# Changing an antibody Fv against a Granulicella Hpt domain

Our target is an Hpt domain-containing protein from Granulicella: MAGGVTSPNEKTKALLASLWERNKPILLERLAVLNQAATADPLPPELKAEAASVAHKLAGTLGMFGHMAATRLAQELEATLEAETPDRTRLSKLATELRRNLPQL

Our starting Fv has a heavy chain (HC) and a light chain (LC), each numbered sequentially: VH: QITLKESGPTLVKPTQTLTLTCTVSGFLYKFGEVHWIRQPPGKALEWLGVIWIRGYTNYNAAFMSRLTITKDNSKNQVVLTMNNMDPVDTATYYCARDTGIIAEVAYWGQGTLVTVSS VL: DIQMTQSPSSLSASVGDRVTITCKASQDIDIRVAWYQQKPGKAPKLLIYDADILFTGVPDRFSGSGYGTDFTFTISSLQPEDIATYFCQQNFNSPRTFGQGTKLEIK

Predicted complex (target, then binder):
Amino acid sequence: MAGGVTSPNEKTKALLASLWERNKPILLERLAVLNQAATADPLPPELKAEAASVAHKLAGTLGMFGHMAATRLAQELEATLEAETPDRTRLSKLATELRRNLPQL
Amino acid sequence: QITLKESGPTLVKPTQTLTLTCTVSGFLYKFGEVHWIRQPPGKALEWLGVIWIRGYTNYNAAFMSRLTITKDNSKNQVVLTMNNMDPVDTATYYCARDTGIIAEVAYWGQGTLVTVSS
Amino acid sequence: DIQMTQSPSSLSASVGDRVTITCKASQDIDIRVAWYQQKPGKAPKLLIYDADILFTGVPDRFSGSGYGTDFTFTISSLQPEDIATYFCQQNFNSPRTFGQGTKLEIK
């Protein structure tokens, strides 16, 4: 537990907001890759692999910023993309829900 | 702002190859796709295909035997090539784009009329 | 291919009327429907995506709803500038497919 003053909590919030702004461009790129993978038919193997890696990284970043619903959706996207033949219906639904659960970007 | 403009208008004879260039500017984000969509006179829109920023493509199976979409990122251009044109291919051809954020086509060119006639 | 069946094919209404257009998908497409407005000689203009989300800058008299196979587009109070053809589009599966359109006219 922090034994600190309320000022340290304010500095932490300011730092997280700054980190969020610096991470926005890569978050948007990752979202775009996931949206492409969810709509591609057929899904190229290289895009599938990239999208799985991107979903993993996105889950980590969203979790760091406390976006827990979006984190779980990114984790489910990763798991779905890692299947040999991903369920396209599930990919589409998960990507749609992720877009609805993202913080304002 | 995002803008798209198709080359043309174009008159093409039956059996000839159509080449259309879409020039894209004002990207909000680099990470979106460019679609080609056509509209025959008085008829519904027909989706032809898409190319993504990384160069992956998907084509409508009805056209894929004679359709190629390529891009040149250095010129911000996407090129549609369609072989063996027929009078039924007469339509307004649009290039259109999604930013990748909403997963939906939002930005359309003005369209270019392609007429296939002897 | 997923067929999008739109009704009615044409509609005549007065300024201020509530206008409703429906679109039925040949299979479950979740919420992956968009609605477009197209005026003669112009490119389509996106109004609604993911069934019920208003695109940026679109007046709030436009709305959408639906899930699965049955989708509805509504103009709550028709304005003179709303004369256009309206159509739905699905992007659940390739190829993307479009409804045949509804021509909307003012009485």
């Amino acid at each position: 537990m922090a034994g600190g003053v309320t000022s340290p909590n304010e500095k932490t919030k300011a730092l997280l907001a700054s980190l969020w702004e610096r991470n926005k461009p890569i978050l948007l790129e990752r979202l775009a890759v996931l949206n492409q993978a969810a709509t591609a038919d057929p899904l190229p193997p290289e895009l599938k692999a990239e999208a799985a890696s991107v979903a993993h990284k996105l889950a980590g970043t969203l979790g760091m910023f406390g976006h827990m619903a979006a984190t779980r959706l990114a984790q489910e996207l990763e798991a779905t993309l890692e299947a040999e033949t991903p369920d396209r219906t599930r990919l589409s639904k998960l990507a749609t829900e992720l877009r609805r659960n993202l913080p304002q970007l | 702002q995002i803008t798209l403009k198709e080359s043309g208008p174009t008159l093409v004879k039956p059996t000839q190859t159509l080449t259309l260039t879409c020039t894209v500017s004002g990207f909000l984000y680099k990470f979106g796709e460019v679609h080609w969509i056509r509209q025959p006179p008085g008829k519904a829109l027909e989706w032809l295909g898409v190319i993504w920023i990384r160069g992956y493509t998907n084509y409508n199976a009805a056209f894929m035997s004679r359709l190629t979409i390529t891009k040149d990122n250095s010129k911000n251009q996407v090129v549609l090539t369609m072989n063996n044109m027929d009078p039924v291919d007469t339509a307004t051809y649009y290039c259109a784009r999604d930013t990748g954020i909403i997963a939906e086509v939002a930005y359309w060119g003005q369209g270019t009329l392609v007429t296939v006639s002897s | 291919d997923i067929q999008m069946t739109q009704s009615p094919s044409s509609l005549s209404a007065s300024v201020g009327d509530r206008v409703t257009i429906t679109c039925k998908a040949s299979q479950d497409i979740d919420i992956r429907v968009a609605w477009y407005q197209q005026k003669p000689g112009k490119a389509p203009k996106l109004l609604i995506y993911d069934a019920d989300i208003l695109f940026t800058g679109v007046p709030d008299r436009f709305s959408g709803s639906g899930y699965g196979t049955d989708f509805t587009f509504t103009i709550s109070s028709l304005q003179p500038e709303d004369i256009a053809t309206y159509f739905c589009q699905q992007n659940f599966n390739s190829p993307r497919t479009f409804g045949q359109g509804t021509k909307l006219e003012i009485k």

Every structure and effect on binding here is a computed estimate, presumably reasonable but never measured.

## 1. LC p.Arg32Glu

The LC p.Arg32Glu variant is one to drop, with far worse predicted binding than the starting design, our first reference. LC Arg32, in CDR-L1, sits near the like charge of target Arg99, so glutamate looks attractive on paper. Yet the model cannot place this variant reliably, which leaves us no contacts to explain the loss.

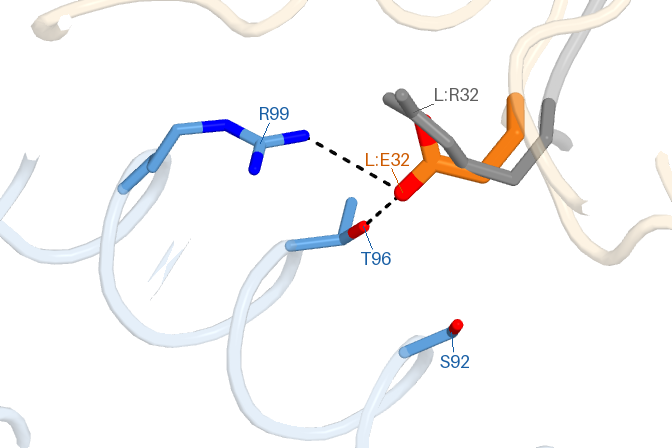
LC p.Arg32Glu, with the old side chain in gray, the new one in orange, and target Ser92, Thr96 and Arg99 in blue. Throughout, dashed lines are the polar contacts of just the one model drawn; only those that persist from model to model count as bonds in the text.

## 2. HC p.Trp52Tyr

So, HC p.Trp52Tyr versus the reference: the variant is predicted to bind more weakly. Either ring at this CDR-H2 position rests against target Gln36 and Ala40, so the contacts alone don't tell us why. Perhaps the broader indole covers that surface better. We keep tryptophan.

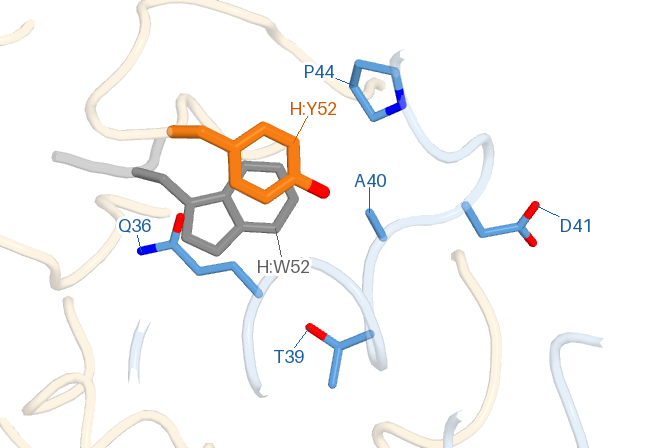
HC p.Trp52Tyr, with target Gln36, Thr39 and Ala40.

## 3. HC p.Tyr29Trp, HC p.Ile101His and LC p.Ile31Ser

Together, HC p.Tyr29Trp, HC p.Ile101His and LC p.Ile31Ser seem to hurt predicted binding, and we leave them behind. HC position 29 has no stable contact either way. In CDR-H3, histidine keeps target Leu28 and adds Leu31 and Leu105, while in CDR-L1, serine only grazes target Thr96, where isoleucine packs. Lost packing or a polar ring among leucines could be responsible, but we can't separate them.

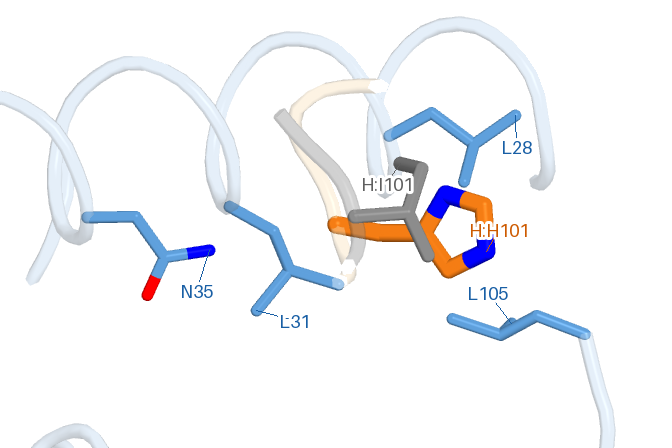
HC p.Ile101His, with target Leu28, Leu31, Asn35 and Leu105.

## 4. LC p.Ser94Thr

Compared with the reference, the binder carrying LC p.Ser94Thr shows a gain in predicted affinity and becomes our new reference. This CDR-L3 serine simply lies against target Asp41. Threonine hydrogen-bonds to that residue's backbone and makes a backbone-to-backbone bond with target Thr39, so its branched side chain may steady the loop.

Elsewhere, HC Tyr56 gains a hydrogen bond to target Glu50, and LC Asp30 a salt bridge to target Lys93, while hydrogen bonds to target Arg88 disappear. Notice how far the effects of one methyl group spread.

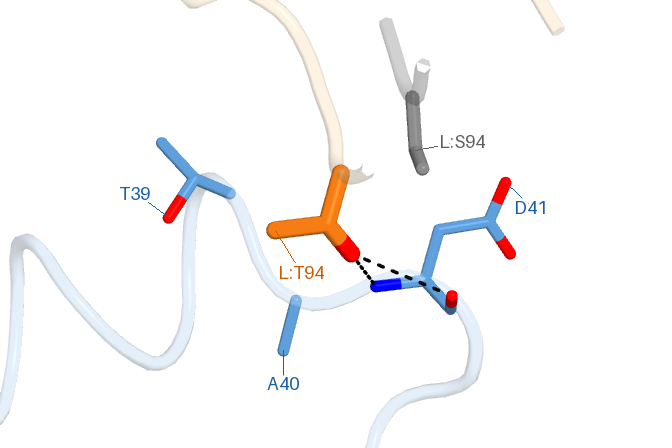
LC p.Ser94Thr, with target Thr39, Ala40 and Asp41.

## 5. HC p.Ile101Met and LC p.Asn93Lys

If HC p.Ile101Met and LC p.Asn93Lys go ahead, we expect the reference to be outperformed, so both carry forward. The flexible methionine keeps isoleucine's contact with target Leu28 and also reaches Leu105. In CDR-L3, lysine turns a hydrogen bond with target Asp41 into a salt bridge and lies along target Arg88. Both make chemical sense, though neither is tested alone.

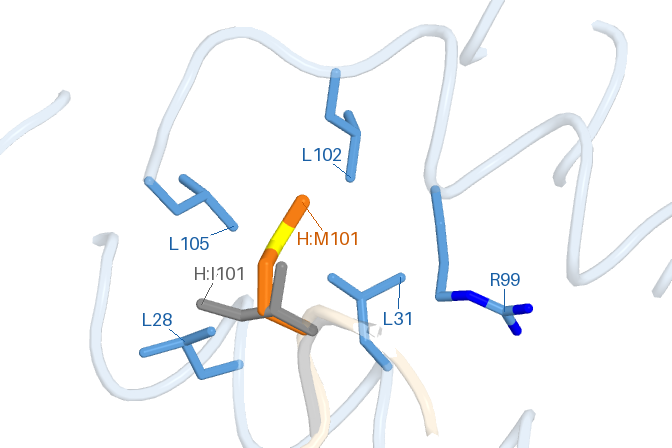
HC p.Ile101Met, with target Leu28, Leu31, Leu102 and Leu105.

## 6. HC p.Ala106Pro and LC p.Asp52Glu

We assess HC p.Ala106Pro with LC p.Asp52Glu, and the binder is predicted to perform much like the reference, which stays. Neither position holds a steady contact before or after. LC Asp52 does pair with target Arg100 in the starting design, but that bridge is already absent from the current reference.

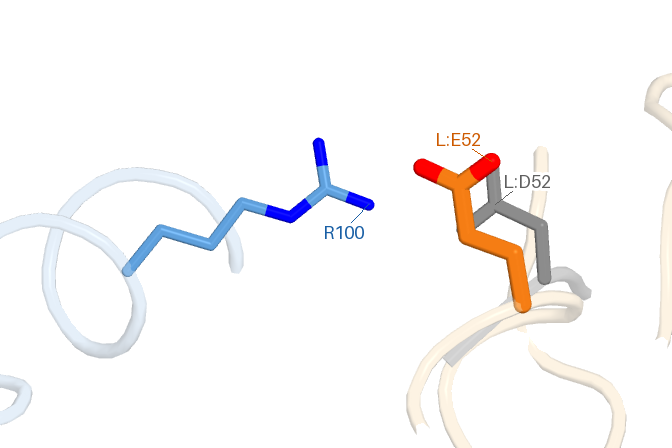
LC p.Asp52Glu, with target Arg100.

## 7. HC p.Met101Asp, LC p.Arg32Asn and LC p.Lys93Arg

The variant with HC p.Met101Asp, LC p.Arg32Asn and LC p.Lys93Arg is one to discard, as its modelled binding is worse. HC Asp101 loses target Leu105 and puts a charge beside target Leu28, which is probably costly. LC Arg93 hydrogen-bonds to target Ser92 and the Arg88 backbone, but gives up the Asp41 salt bridge and approaches Arg88's positive charge. LC Asn32 trades a like-charge encounter for hydrogen bonds to target Thr96 and Arg99. Those new bonds don't rescue the combination.

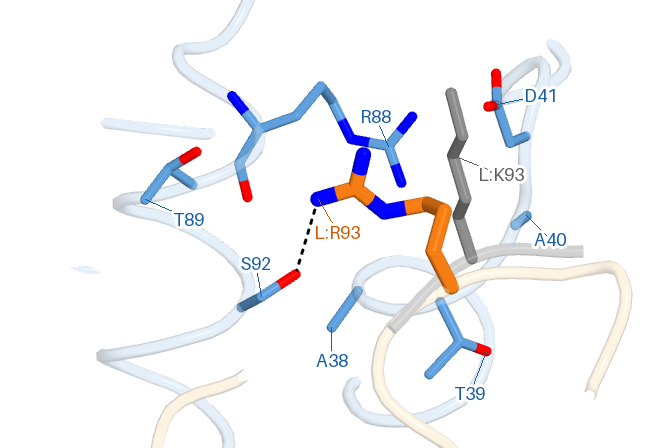
LC p.Lys93Arg, with target Asp41, Arg88 and Ser92.

## 8. HC p.Tyr56His, HC p.Gly100Lys and HC p.Ile102Pro

Now HC p.Tyr56His, p.Gly100Lys and p.Ile102Pro versus the reference: predicted binding is about the same, and we keep none. Histidine loses tyrosine's hold on target Leu47 and Glu50, and lysine loses glycine's backbone hydrogen bond to target Asn35. Proline, replacing a barely engaged isoleucine, settles against target Leu31 and Ala32 and bonds through its backbone to Arg99. Gains and losses may be cancelling.

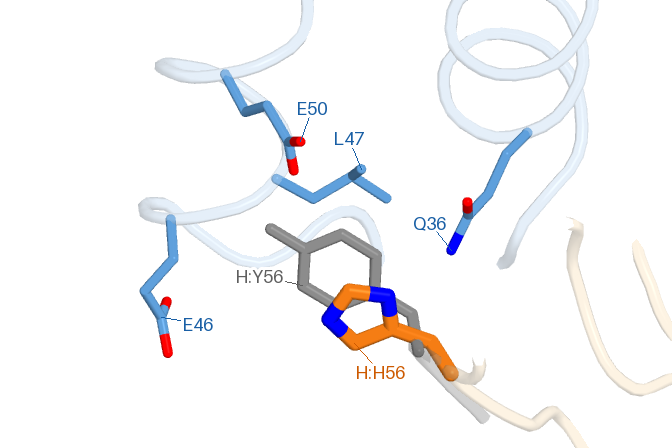
HC p.Tyr56His, with target Gln36, Leu47 and Glu50.

## 9. HC p.Tyr56Asn, HC p.Ile102Asn and LC p.Thr94Val

The changes HC p.Tyr56Asn, HC p.Ile102Asn and LC p.Thr94Val seem to hurt predicted binding badly, so the reference stands. The short HC Asn56 loses target Leu47 and Glu50, although HC Asn102 picks up target Asn35. Valine has threonine's shape without its hydroxyl: it keeps the backbone pairing with target Thr39 but loses the bond to Asp41. That suggests the hydroxyl matters, though the other changes may share the blame.

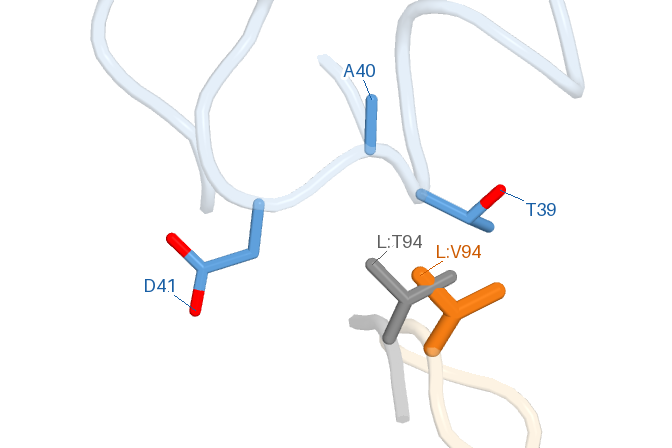
LC p.Thr94Val, with target Thr39, Ala40 and Asp41.

## 10. HC p.Tyr56Arg

Against the reference, the binder carrying HC p.Tyr56Arg shows essentially no change in computed affinity, so tyrosine stays. Arginine in CDR-H2 still leans on target Leu47 and converts the hydrogen bond with Glu50 into a salt bridge. However, HC Trp52 loses its packing against target Ala40, as does HC Arg54 against Glu50, possibly offsetting any benefit.

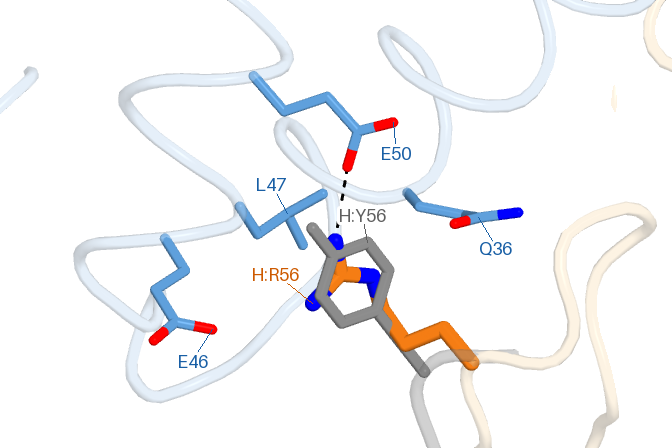
HC p.Tyr56Arg, with target Gln36, Leu47 and Glu50.

## 11. LC p.Arg32Met and LC p.Phe92Ser

If LC p.Arg32Met and p.Phe92Ser go ahead, the reference is predicted to remain by far the better binder, so we take neither. Methionine removes the like charge near target Arg99 and touches target Ser92. In CDR-L3, phenylalanine spreads across target Arg88, Thr89 and Ser92, whereas its small replacement makes no lasting contact. We might suspect the missing ring, but this pair can't establish that.

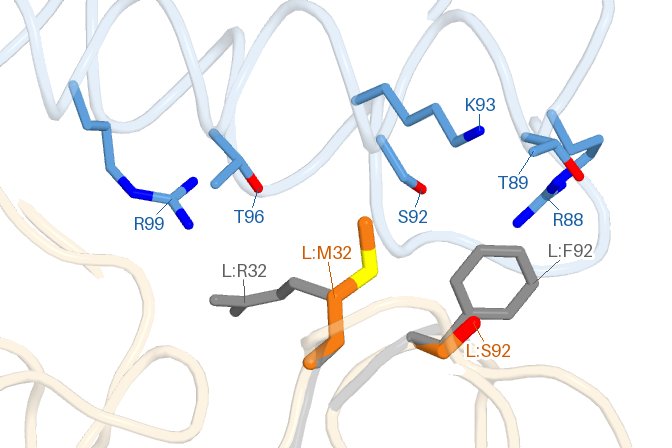
LC p.Phe92Ser and LC p.Arg32Met, with target Arg88, Thr89, Ser92 and Arg99.

## 12. LC p.Phe92Leu

We assess LC p.Phe92Leu alone, and in the model the binder falls far short of the reference. Leucine is hydrophobic too, yet it only brushes target Ser92 and leaves Arg88 and Thr89. Across the interface, HC Arg54 also loses its salt bridge to target Glu29. This helix seems to need a broad, flat partner, which fits the serine result as well. Phenylalanine stays.

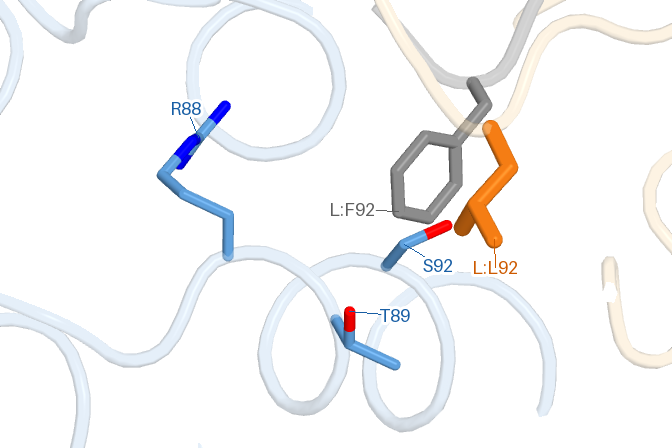
LC p.Phe92Leu, with target Arg88, Thr89 and Ser92.

## 13. LC p.Asn91Gln

The LC p.Asn91Gln variant brings no real gain or loss in predicted binding, and we pass over it. Either amide in CDR-L3 just skims target Thr39. HC Phe31 gains contacts with target Pro25, Leu28 and Glu29, but without evident benefit.

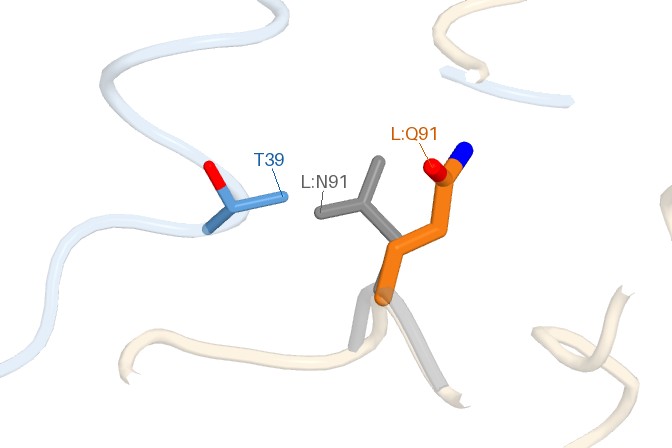
LC p.Asn91Gln, with target Thr39.

## 14. HC p.Tyr56Arg, HC p.Gly100Ala and LC p.Asp30Asn

So, HC p.Tyr56Arg, HC p.Gly100Ala and LC p.Asp30Asn versus the reference: the variant is predicted to bind more tightly, and it takes over. Alanine preserves glycine's backbone bond to target Asn35 and adds packing against target Leu28, Leu31 and Ala32. HC Arg56 keeps target Leu47, pairs with Glu50 and hydrogen-bonds to Gln36. LC Asn30 still touches target Lys93 but forfeits the salt bridge.

Remember that the arginine alone is neutral. A methyl group filling hydrophobic space is an appealing explanation, but we can't exclude the asparagine or cooperation among the changes.

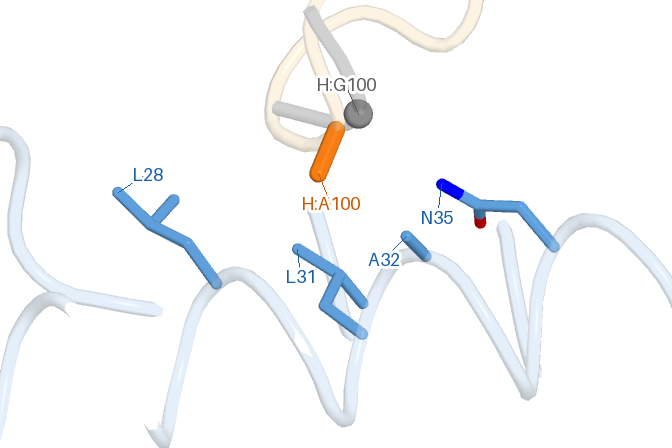
HC p.Gly100Ala, with target Leu28, Leu31, Ala32 and Asn35.

## 15. HC p.Glu33Asp

The HC p.Glu33Asp change seems to do nothing much to predicted binding. Both acids at this CDR-H1 position touch and hydrogen-bond to target Gln36, so the shorter reach apparently suffices. We stay with glutamate.

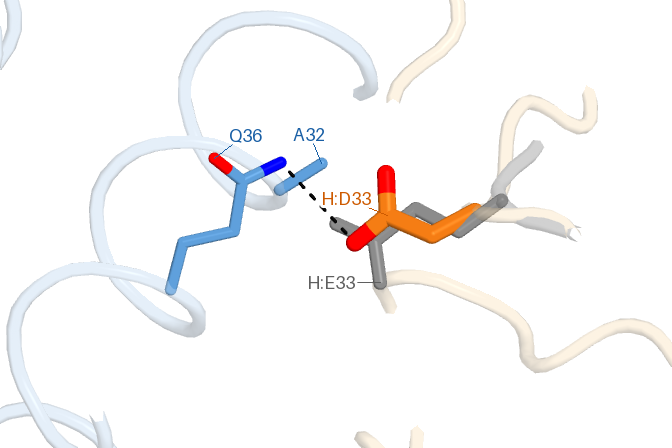
HC p.Glu33Asp, with target Ala32 and Gln36.

## 16. LC p.Arg96Trp

Compared with the reference, the binder carrying LC p.Arg96Trp shows about the same predicted affinity, so we keep arginine. That CDR-L3 arginine has no persistent target contact, whereas tryptophan hydrogen-bonds to target Thr39. Meanwhile HC Glu33 lets go of target Gln36, so we may just be exchanging one interaction for another.

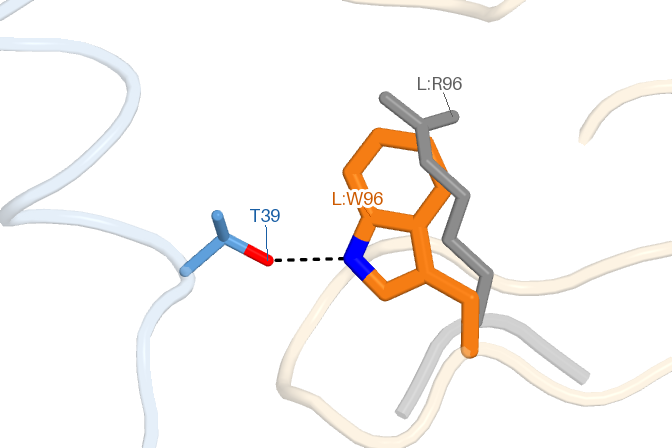
LC p.Arg96Trp, with target Thr39.

## 17. LC p.Asp50Thr

If LC p.Asp50Thr goes ahead, we expect the reference to be the better binder, so aspartate stays. From CDR-L2 it forms a salt bridge with target Arg99, while neutral threonine makes only glancing contact with target Thr96 and Arg100. The lost charge pair is the likely cost.

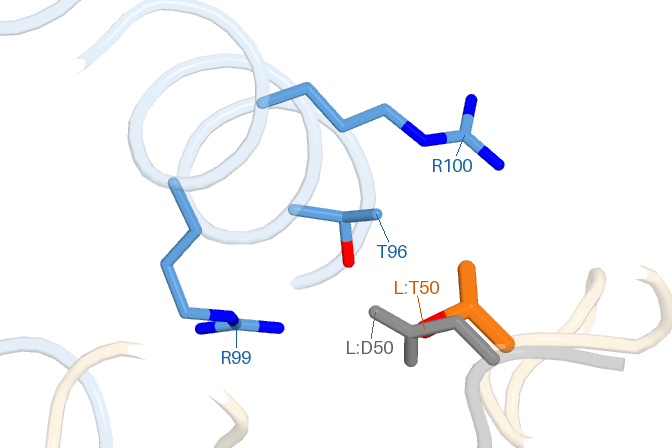
LC p.Asp50Thr, with target Thr96, Arg99 and Arg100.

## 18. HC p.Leu28Ser

We assess HC p.Leu28Ser, and the binder is predicted to perform like the reference, which we retain. Neither side chain at this CDR-H1 position engages the target consistently, which probably explains the indifference.

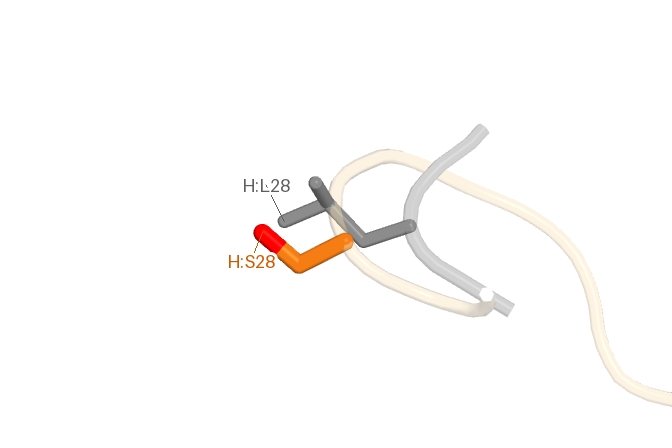
HC p.Leu28Ser, with no target residue close enough to draw.

## What this target wants from a binder

Our best design overall comes from variant 14: VH: QITLKESGPTLVKPTQTLTLTCTVSGFLYKFGEVHWIRQPPGKALEWLGVIWIRGRTNYNAAFMSRLTITKDNSKNQVVLTMNNMDPVDTATYYCARDTAMIAEVAYWGQGTLVTVSS VL: DIQMTQSPSSLSASVGDRVTITCKASQDINIRVAWYQQKPGKAPKLLIYDADILFTGVPDRFSGSGYGTDFTFTISSLQPEDIATYFCQQNFKTPRTFGQGTKLEIK

It carries HC p.Tyr56Arg, p.Gly100Ala and p.Ile101Met, with LC p.Asp30Asn, p.Asn93Lys and p.Ser94Thr. It is predicted to bind far better than the start, through a confidently modelled interface.

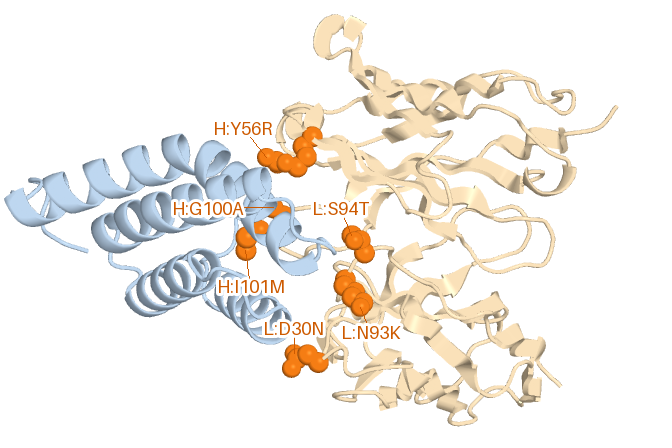
The final complex, with the target in pale blue, the binder in pale orange and side chains that differ from the start as orange spheres.

The predictions most clearly favor four residues tested by single changes. LC Phe92 supplies an aromatic face for target Arg88, Thr89 and Ser92. LC Thr94 hydrogen-bonds to the target backbone at Thr39 and Asp41. LC Asp50 offers a negative charge to target Arg99, and HC Trp52 lays a large ring against target Val33 and Gln36.

From combined changes, and so less certainly, they favor a small alanine at HC 100 and a flexible, hydrophobic methionine at HC 101 for the leucine patch around target Leu28, plus lysine at LC 93 for target Asp41. HC Arg54 pairs with target Glu29, and HC 56 accepts either tyrosine or arginine to span target Leu47 and Glu50.

They argue against shrinking LC Phe92 or HC Trp52, against neutralizing LC Asp50 and, more tentatively, against polar residues at HC 101. They also favor leaving LC Arg32 alone: its charge looks awkward beside target Arg99, yet every variant that replaces it is predicted to bind worse.